The target is an Fe-S metabolism associated domain protein from Microbacteriaceae, or possibly one domain of it. Its site is a mostly helical surface with hydrophobic side chains, exposed glycines and a few polar groups, met by the second and third helices of a 94-residue minibinder.

Target sequence: MEECQSPVFMFVEVVDGDVHVHAQAPAEAPTSRGFASILAQGLEGLPAEEVLAVPDDYPSTIGLDAAVSPLRMRGMTAMLGRVKRQVRERLAG

Starting binder: MDEEIEKFVDEIYGKDKDVDKSKAILTFRLQLNFLRFFASSEEEAKKTAEKIMEAQIKKNLIINKKKFKSEEDVKEFAKEASKKLVELWKKENQ

Backbone model:
């Protein structure tokens, strides 16, 4: 549902094997903007192999589900999935 | 800041062979970023850090494959680790 999930644009580059994450979110979606920033800043510059080795449910496995509603957790997990998919696409070429 | 997070990992886990250090650094980096964007006070940062650290350590899936003998041991370890995470959060908010 769009009112429950504001659009987040995420664009991933792989340059010399290193991941670069660009994210944009509307100002009226501060939670989505925060999650996108957390992931973009956290994954920036990492080797592609290391990013792909991160579990798909990493936001939950690092304990954020103790502080974030299930709906918001699903959103952050989906953002990570989008990053990993783009990394695989850039590597495939 | 990765140097400070690396020192934090060393302080909390030492030279424990069962700890995946690179995943520990990434995990704490993301947890620290979470506190930066969502904790609005030191009190909130302390409460949140303890909750997320305990949840992560109970899962014991990424950083530390060491088995804890009891829930009390998990809580004690998580509390100590969360204090260090809040120390890092305070430095970045200066």
């Amino acid at each position: 549902m769009e009112e429950c999930q504001s659009p987040v644009f995420m664009f991933v580059e792989v340059v010399d094997g290193d991941v670069h994450v660009h994210a944009q979110a509307p100002a009226e979606a501060p939670t989505s903007r925060g999650f996108a920033s957390i992931l973009a800043q956290g994954l920036e510059g990492l080797p592609a192999e290391e990013v792909l080795a991160v579990p798909d449910d990493y936001p939950s496995t690092i304990g954020l589900d103790a502080a974030v509603s299930p709906l918001r957790m699903r959103g952050m997990t989906a953002m990570l999935g989008r990053v990993k998919r783009q990394v695989r696409e850039r590597l495939a070429g | 800041m990765d140097e400070e997070i690396e020192k934090f990992v060393d302080e909390i886990y030492g030279k424990d062979k069962d700890v995946d250090k690179s995943k520990a650094i990434l995990t704490f980096r993301l947890q620290l970023n979470f506190l930066r964007f969502f904790a609005s006070s030191e009190e909130e940062a302390k409460k949140t850090a303890e909750k997320i650290m305990e949840a992560q350590i109970k899962k014991n899936l990424i950083i530390n494959k060491k088995k804890f003998k009891s829930e009390e041991d998990v809580k004690e370890f998580a509390k100590e680790a969360s204090k260090k995470l809040v120390e890092l959060w305070k430095k970045e908010n200066q």

Every structure and outcome described here is computed, and none is measured. Mutations always refer to the binder, and each candidate is made from the running best and compared with it.

The first candidate combines L30A and F37E in the second helix. Binder Leu30 lies against target Ile38, Gly42, Tyr58 and Ile62, while binder Phe37 covers target Gly34 and Ile38. Predicted binding is far weaker. Ala30 reaches only Tyr58, and binder Leu26 and Thr27 lose contacts too. Glu37 keeps the old contacts and adds a hydrogen bond to target Ser37. Lost hydrophobic filling is a likely cause, though a charge beside Ile38 may also cost something.

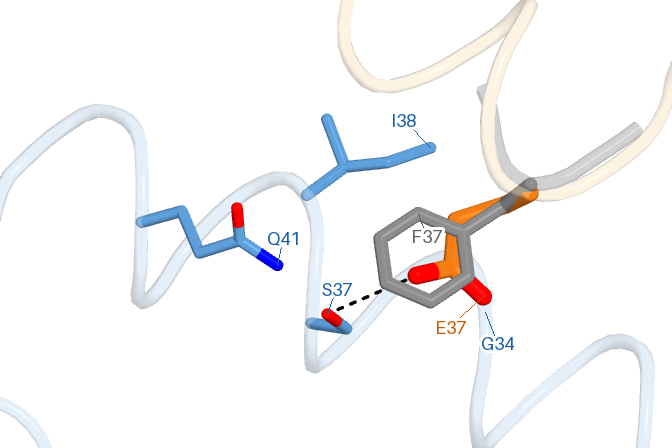
F37E near target Gly34, Ser37, Ile38 and Gln41, with the old side chain gray, the new one orange and target residues blue. Only one of the repeated predictions is pictured each time, with dashes for its possible hydrogen bonds; some don't hold up in repeat predictions, and the text doesn't count them.

R29L and L30Y come next. Binder Arg29 touches target Gly42 and hydrogen-bonds to its backbone, next to the hydrophobic patch under binder Leu30. This candidate ranks far worse. It has no reliable modelled placement on the target, so its contacts cannot be read. Leucine cannot make arginine's side-chain hydrogen bond, and a tyrosine hydroxyl may be hard to bury, but either explanation is conjecture.

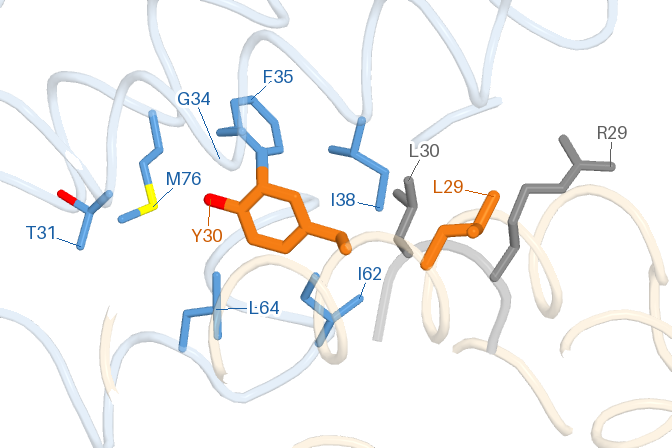
L30Y and R29L with target Thr31, Gly34, Phe35, Ile38, Ile62, Leu64 and Met76.

T27Y with K59T changes both contacting helices. Binder Thr27 hydrogen-bonds to target Tyr58 and touches Ile62. Binder Lys59 hydrogen-bonds to target Ser60, rests against Ser60 and Thr61, and forms a salt bridge with Asp65. The result is a much poorer predicted binder, again without a dependable pose. Tyrosine may be too large for position 27, and threonine has neither the charge nor the reach of lysine.

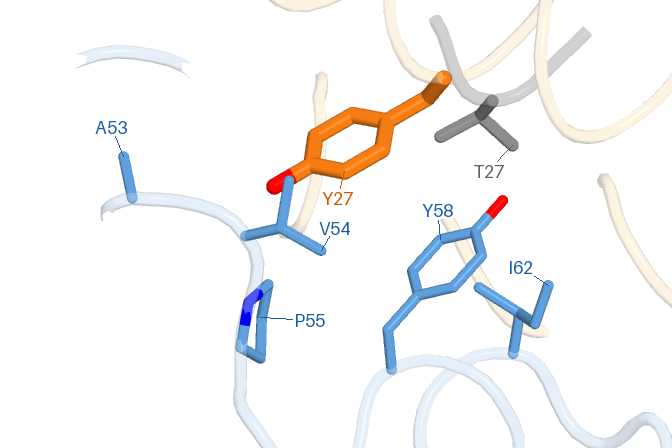
T27Y with target Ala53, Val54, Pro55, Tyr58 and Ile62.

F37Y adds a hydroxyl to the binder ring that covers target Gly34 and Ile38. The mutation is predicted to be harmless, with no clear gain. Tyr37 keeps those contacts and also touches target Ser37, suggesting that there is room for the hydroxyl. The starting design remains the running best.

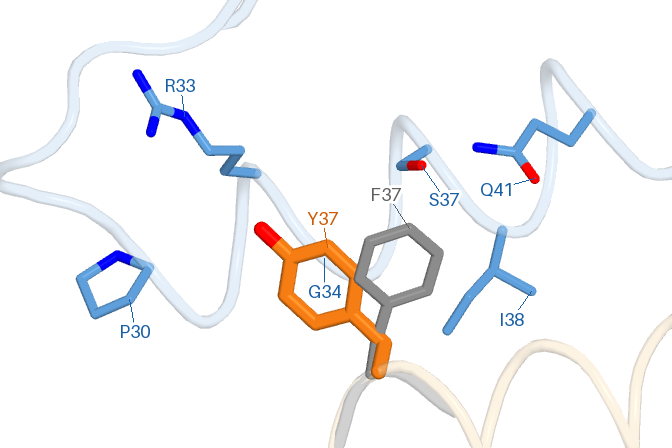
F37Y with target Pro30, Arg33, Gly34, Ser37, Ile38 and Gln41.

Another candidate pairs F38V with A55I. Binder Phe38 sits among target Thr31, Gly34, Phe35 and Ile38, and binder Ala55, in the third helix, faces target Gly63. Predicted binding is weaker. Val38 makes no consistent target contact, while Ile55 extends to Ala66 and binder Ile52 loses target Leu64. New contacts from binder Arg29 and Phe37 apparently do not compensate. The missing ring and crowding at position 55 could both contribute.

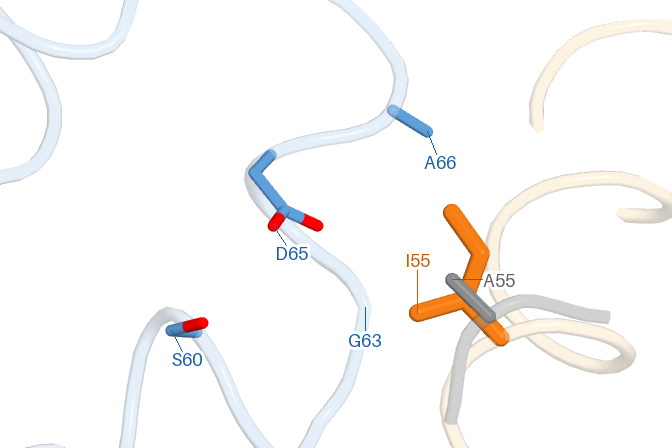
A55I with target Ser60, Gly63, Asp65 and Ala66.

K23G and L26I alter the early part of the second helix. Binder Lys23 only grazes target Ala53 and Tyr58, whereas binder Leu26 nestles against Leu43, Leu46 and Tyr58. Together they are predicted to be very harmful. The Gly23 backbone hydrogen-bonds to Tyr58, but Ile26 misses Leu43 and binder Arg29 loses its bond to Gly42. Glycine and beta-branched isoleucine both suit helices less well than the residues they replace, which may add to the damage.

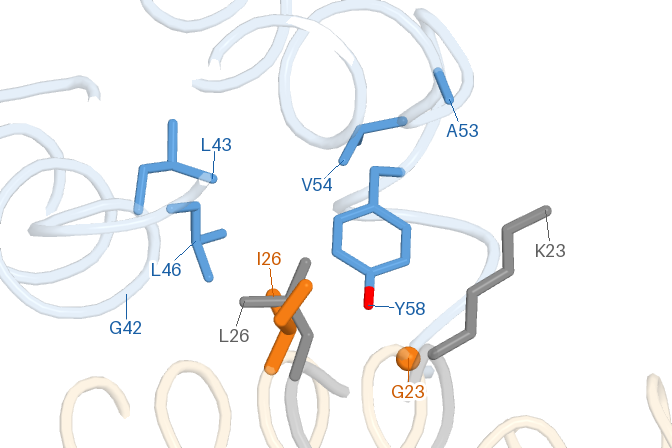
L26I and K23G with target Gly42, Leu43, Leu46, Ala53, Val54 and Tyr58.

Q56Y puts an aromatic ring where binder Gln56 touches target Ile62. The ranking is essentially unchanged. Tyr56 meets the same residue and binder Ile52 gains target Ala67, but the extra bulk seems to find little else to cover. The mutation is not kept.

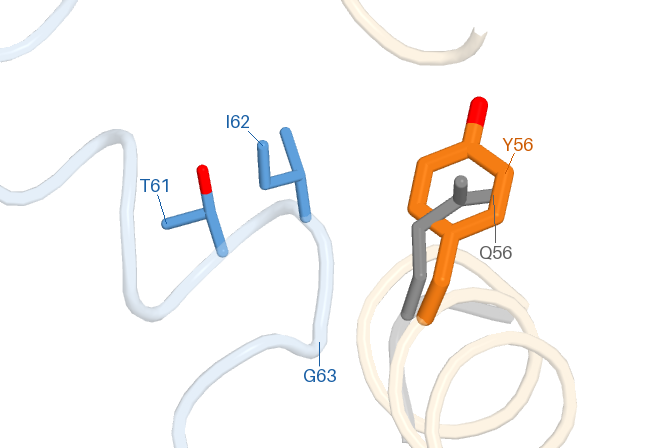
Q56Y with target Thr61, Ile62 and Gly63.

L30F and N33L are tried together. Binder Leu30 contacts target Ile38, Gly42, Tyr58 and Ile62, and binder Asn33 touches Ile38 and hydrogen-bonds to its backbone. Predicted binding is stronger, and the pair enters the running best. Phe30 keeps the leucine's partners and also reaches Leu39 and Leu43, the latter no longer touched by binder Leu26. Leu33 gives up the hydrogen bond and lies against Ile38 and Gln41, while binder Arg36 gains a hydrogen bond to Gln41. Fuller hydrophobic coverage is a plausible reason, though neither mutation can be credited separately.

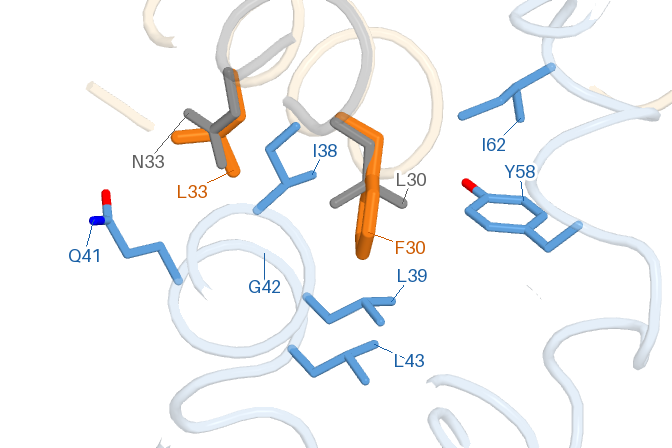
L30F and N33L with target Ile38, Leu39, Gln41, Gly42, Leu43, Tyr58 and Ile62.

F30L and F38L replace the binder ring between target Leu39, Leu43 and Ile62 and the one beside target Thr31, Gly34 and Phe35. This candidate ranks worse. Leu30 retains only Gly42, Tyr58 and Ile62, and Leu38 merely brushes Ala67 and Val68. Binder Phe37 shifts toward Gly34 and Phe35, and the Arg36 bond to Gln41 disappears. Leucine appears too small for at least one of these places.

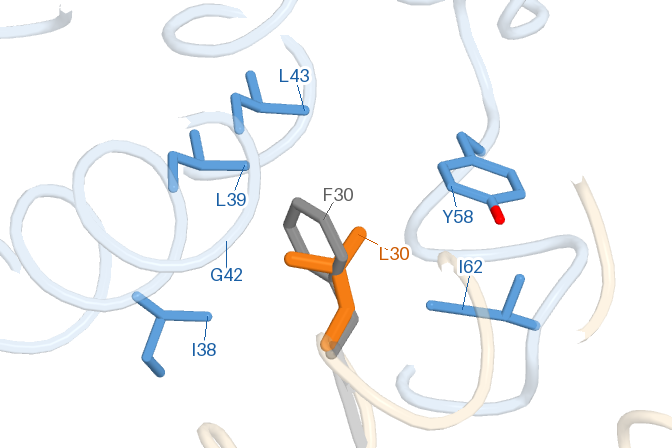
F30L with target Ile38, Leu39, Gly42, Leu43, Tyr58 and Ile62.

Q56A shortens the binder glutamine next to target Ile62. Predicted binding holds steady, and Ala56 still touches Ile62. Since alanine and tyrosine both do about as well as glutamine, side-chain size seems to matter little here. Gln56 stays.

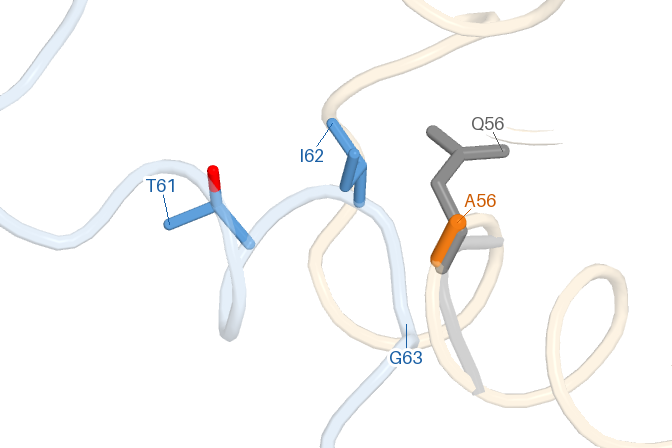
Q56A with target Thr61, Ile62 and Gly63.

I52Y changes the binder isoleucine that rests on target Gly63 and Leu64. It is predicted to be very harmful. Tyr52 touches Leu64 and Ala67 but leaves Gly63. Despite some new contacts elsewhere, binder Phe34 loses Ala67, Leu26 loses Leu46 and Arg36 loses its bond to Gln41. Such scattered changes suggest that the larger ring disturbs how the whole binder sits.

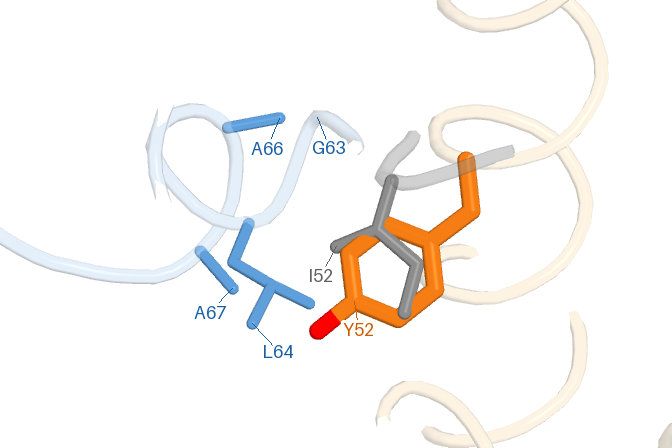
I52Y with target Gly63, Leu64, Ala66 and Ala67.

K59R keeps the positive charge of binder Lys59, which engages target Ser60, Thr61 and Asp65. The candidate ranks about level with the running best and is not adopted. Arg59 preserves the salt bridge and the bond to the Ser60 backbone, but loses the other hydrogen bond to that serine. In this setting, the retained interactions seem sufficient.

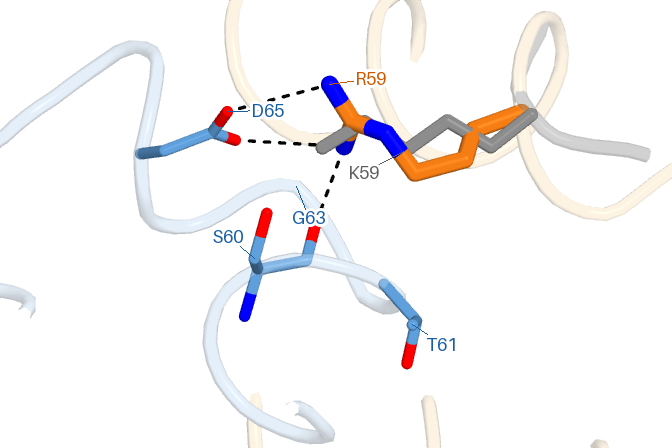
K59R with target Ser60, Thr61, Gly63 and Asp65.

R29K exchanges the binder arginine that hydrogen-bonds to the backbone of target Gly42. The mutation is predicted to be harmless. Lys29 still touches Gly42 without making the bond, which suggests that this bond contributes little by itself. Arg29 is retained.

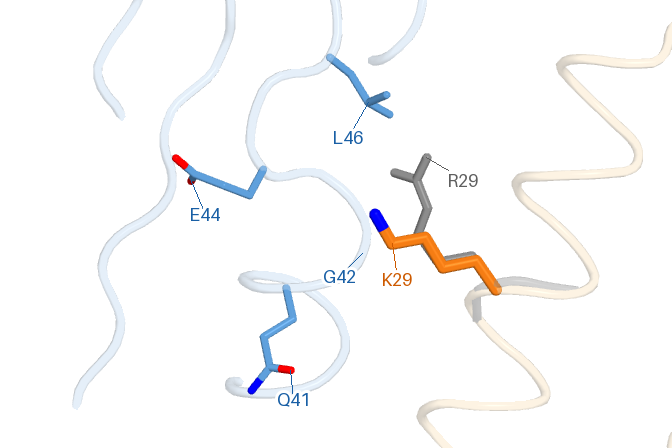
R29K with target Gln41, Gly42, Glu44 and Leu46.

F37Y is now tested alongside Phe30 and Leu33, where binder Phe37 contacts target Ser37, Ile38 and Gln41. Predicted binding is about the same. Tyr37 adds contact with Gly34 and a hydrogen bond to Gln41, yet these bring no clear advantage, and the running best does not change.

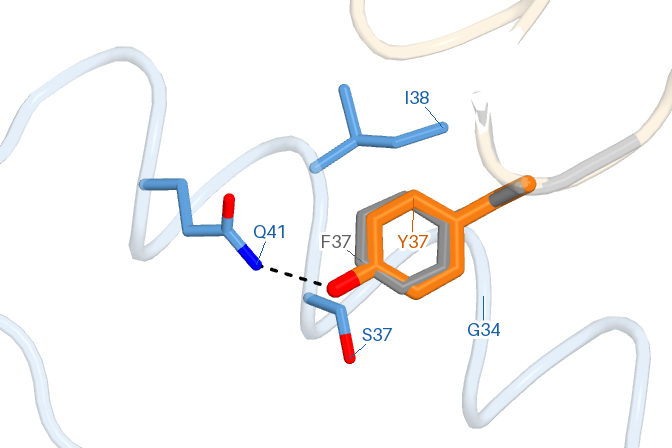
F37Y with target Gly34, Ser37, Ile38 and Gln41.

F8M lies in the binder's first helix, where Phe8 has no consistent contact with the target. This candidate is a better predicted binder and becomes the running best. Met8 has no consistent target contact either, so the interface does not explain the gain. An effect on the binder's own packing is possible.

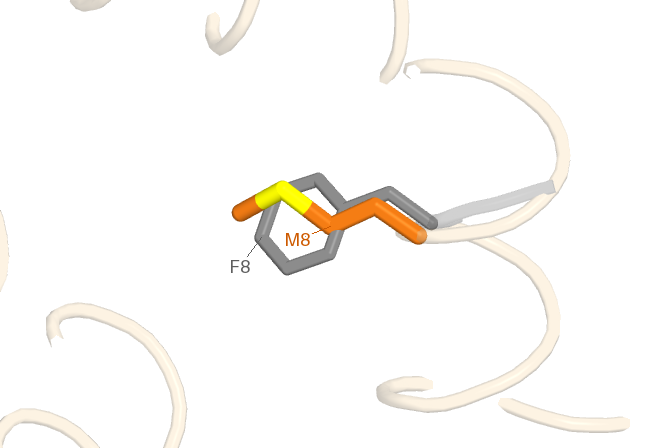
F8M, with no target residue close enough to be drawn.

F34V shrinks the binder side chain spanning target Ile38, Leu64, Ala67 and Val68. Predicted binding is weaker. Val34 keeps Ile38 and Leu64 but falls short of Ala67 and Val68. As the only mutation in this candidate, it gives fairly direct support to the idea that this hydrophobic patch needs a large side chain.

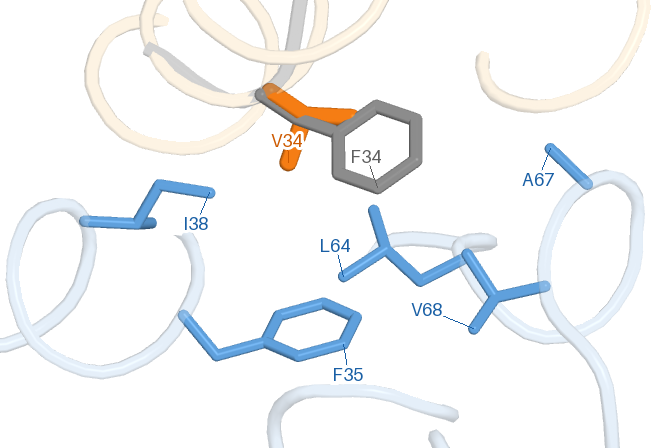
F34V with target Phe35, Ile38, Leu64, Ala67 and Val68.

With Met8 in place, F37Y again replaces the binder ring touching target Ser37, Ile38 and Gln41. Here it is predicted to be helpful and is carried forward. Tyr37 adds Gly34 and the hydrogen bond to Gln41, while binder Thr27 gains a hydrogen bond to Tyr58 and binder Leu61 meets Ile62. The same local contacts gave no gain before F8M, so the benefit may come from a subtle change in overall fit more than from the hydroxyl's bond.

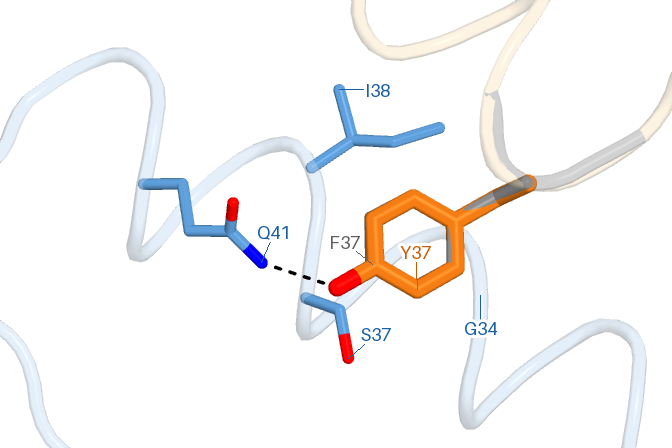
F37Y in the Met8 binder, with target Gly34, Ser37, Ile38 and Gln41.

K59R is applied to this running best, in which binder Lys59 hydrogen-bonds to target Ser60, touches Thr61 and pairs with Asp65. The candidate ranks worse. As before, Arg59 keeps the salt bridge and backbone bond while losing the other bond to Ser60, but now binder Leu61 also loses target Ile62. That difference may explain why a previously neutral exchange carries a cost here.

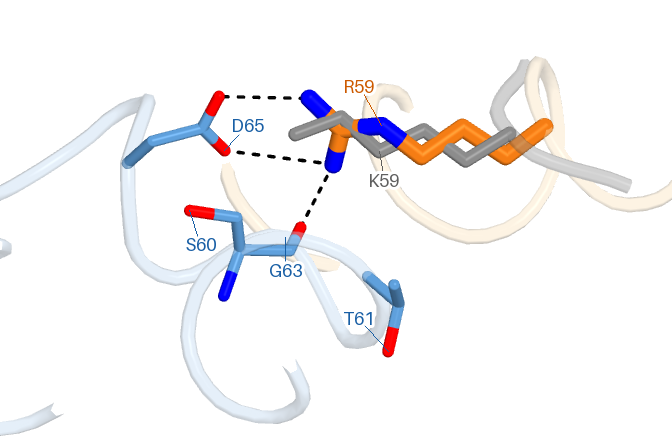
K59R in the Met8 and Tyr37 binder, with target Ser60, Thr61, Gly63 and Asp65.

A55V enlarges the binder alanine facing target Gly63. The result is a poorer predicted binder, even though Val55 keeps Gly63 and adds Ala66. A branched side chain may be awkward in the helix or so close to the target backbone, which would also fit the earlier result with Ile55.

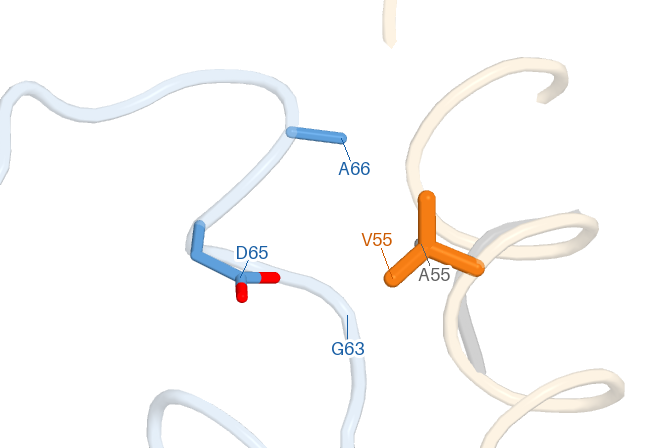
A55V with target Gly63, Asp65 and Ala66.

The best design overall carries F8M, L30F, N33L and F37Y. It ranks far better than the start, and its predicted interface is confident.

Final binder: MDEEIEKMVDEIYGKDKDVDKSKAILTFRFQLLFLRYFASSEEEAKKTAEKIMEAQIKKNLIINKKKFKSEEDVKEFAKEASKKLVELWKKENQ

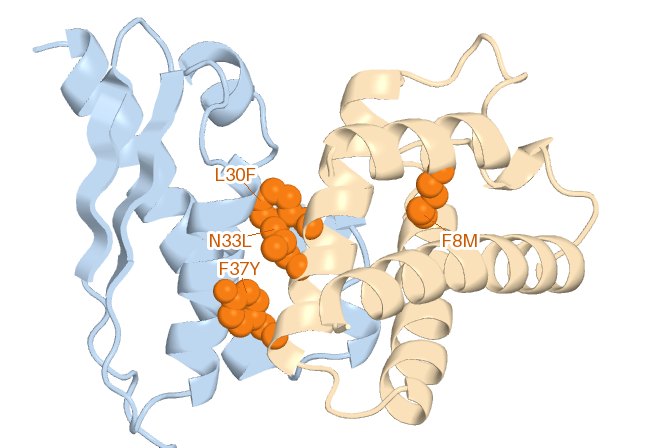
The whole final complex, with the target pale blue, the binder pale orange and side chains that differ from the start as orange spheres.

For this target, the predictions favor a binder helix with large hydrophobic side chains gathered around target Ile38. Binder Phe30 fills the patch formed by Leu39, Leu43, Tyr58 and Ile62, Phe34 reaches Leu64, Ala67 and Val68, and Phe38 covers Thr31, Gly34 and Phe35. Every candidate that shrinks one of these positions ranks worse, although only position 34 is tested alone. Leucine at 33 works in combination with Phe30. An aromatic residue suits position 37, with tyrosine equal to or better than phenylalanine depending on the background. Methionine at 8 is favored for reasons the contacts do not show.

Around that core, the predictions support keeping binder Leu26 and Thr27 against target Tyr58, and Lys59 beside target Ser60 and Asp65. Near target Gly63 they favor isoleucine at 52 and a small alanine at 55, while position 56 tolerates very different sizes and position 29 accepts lysine. The changes to avoid are smaller side chains in the aromatic core, tyrosine at 52 and branched residues at 55, even when they add a target contact.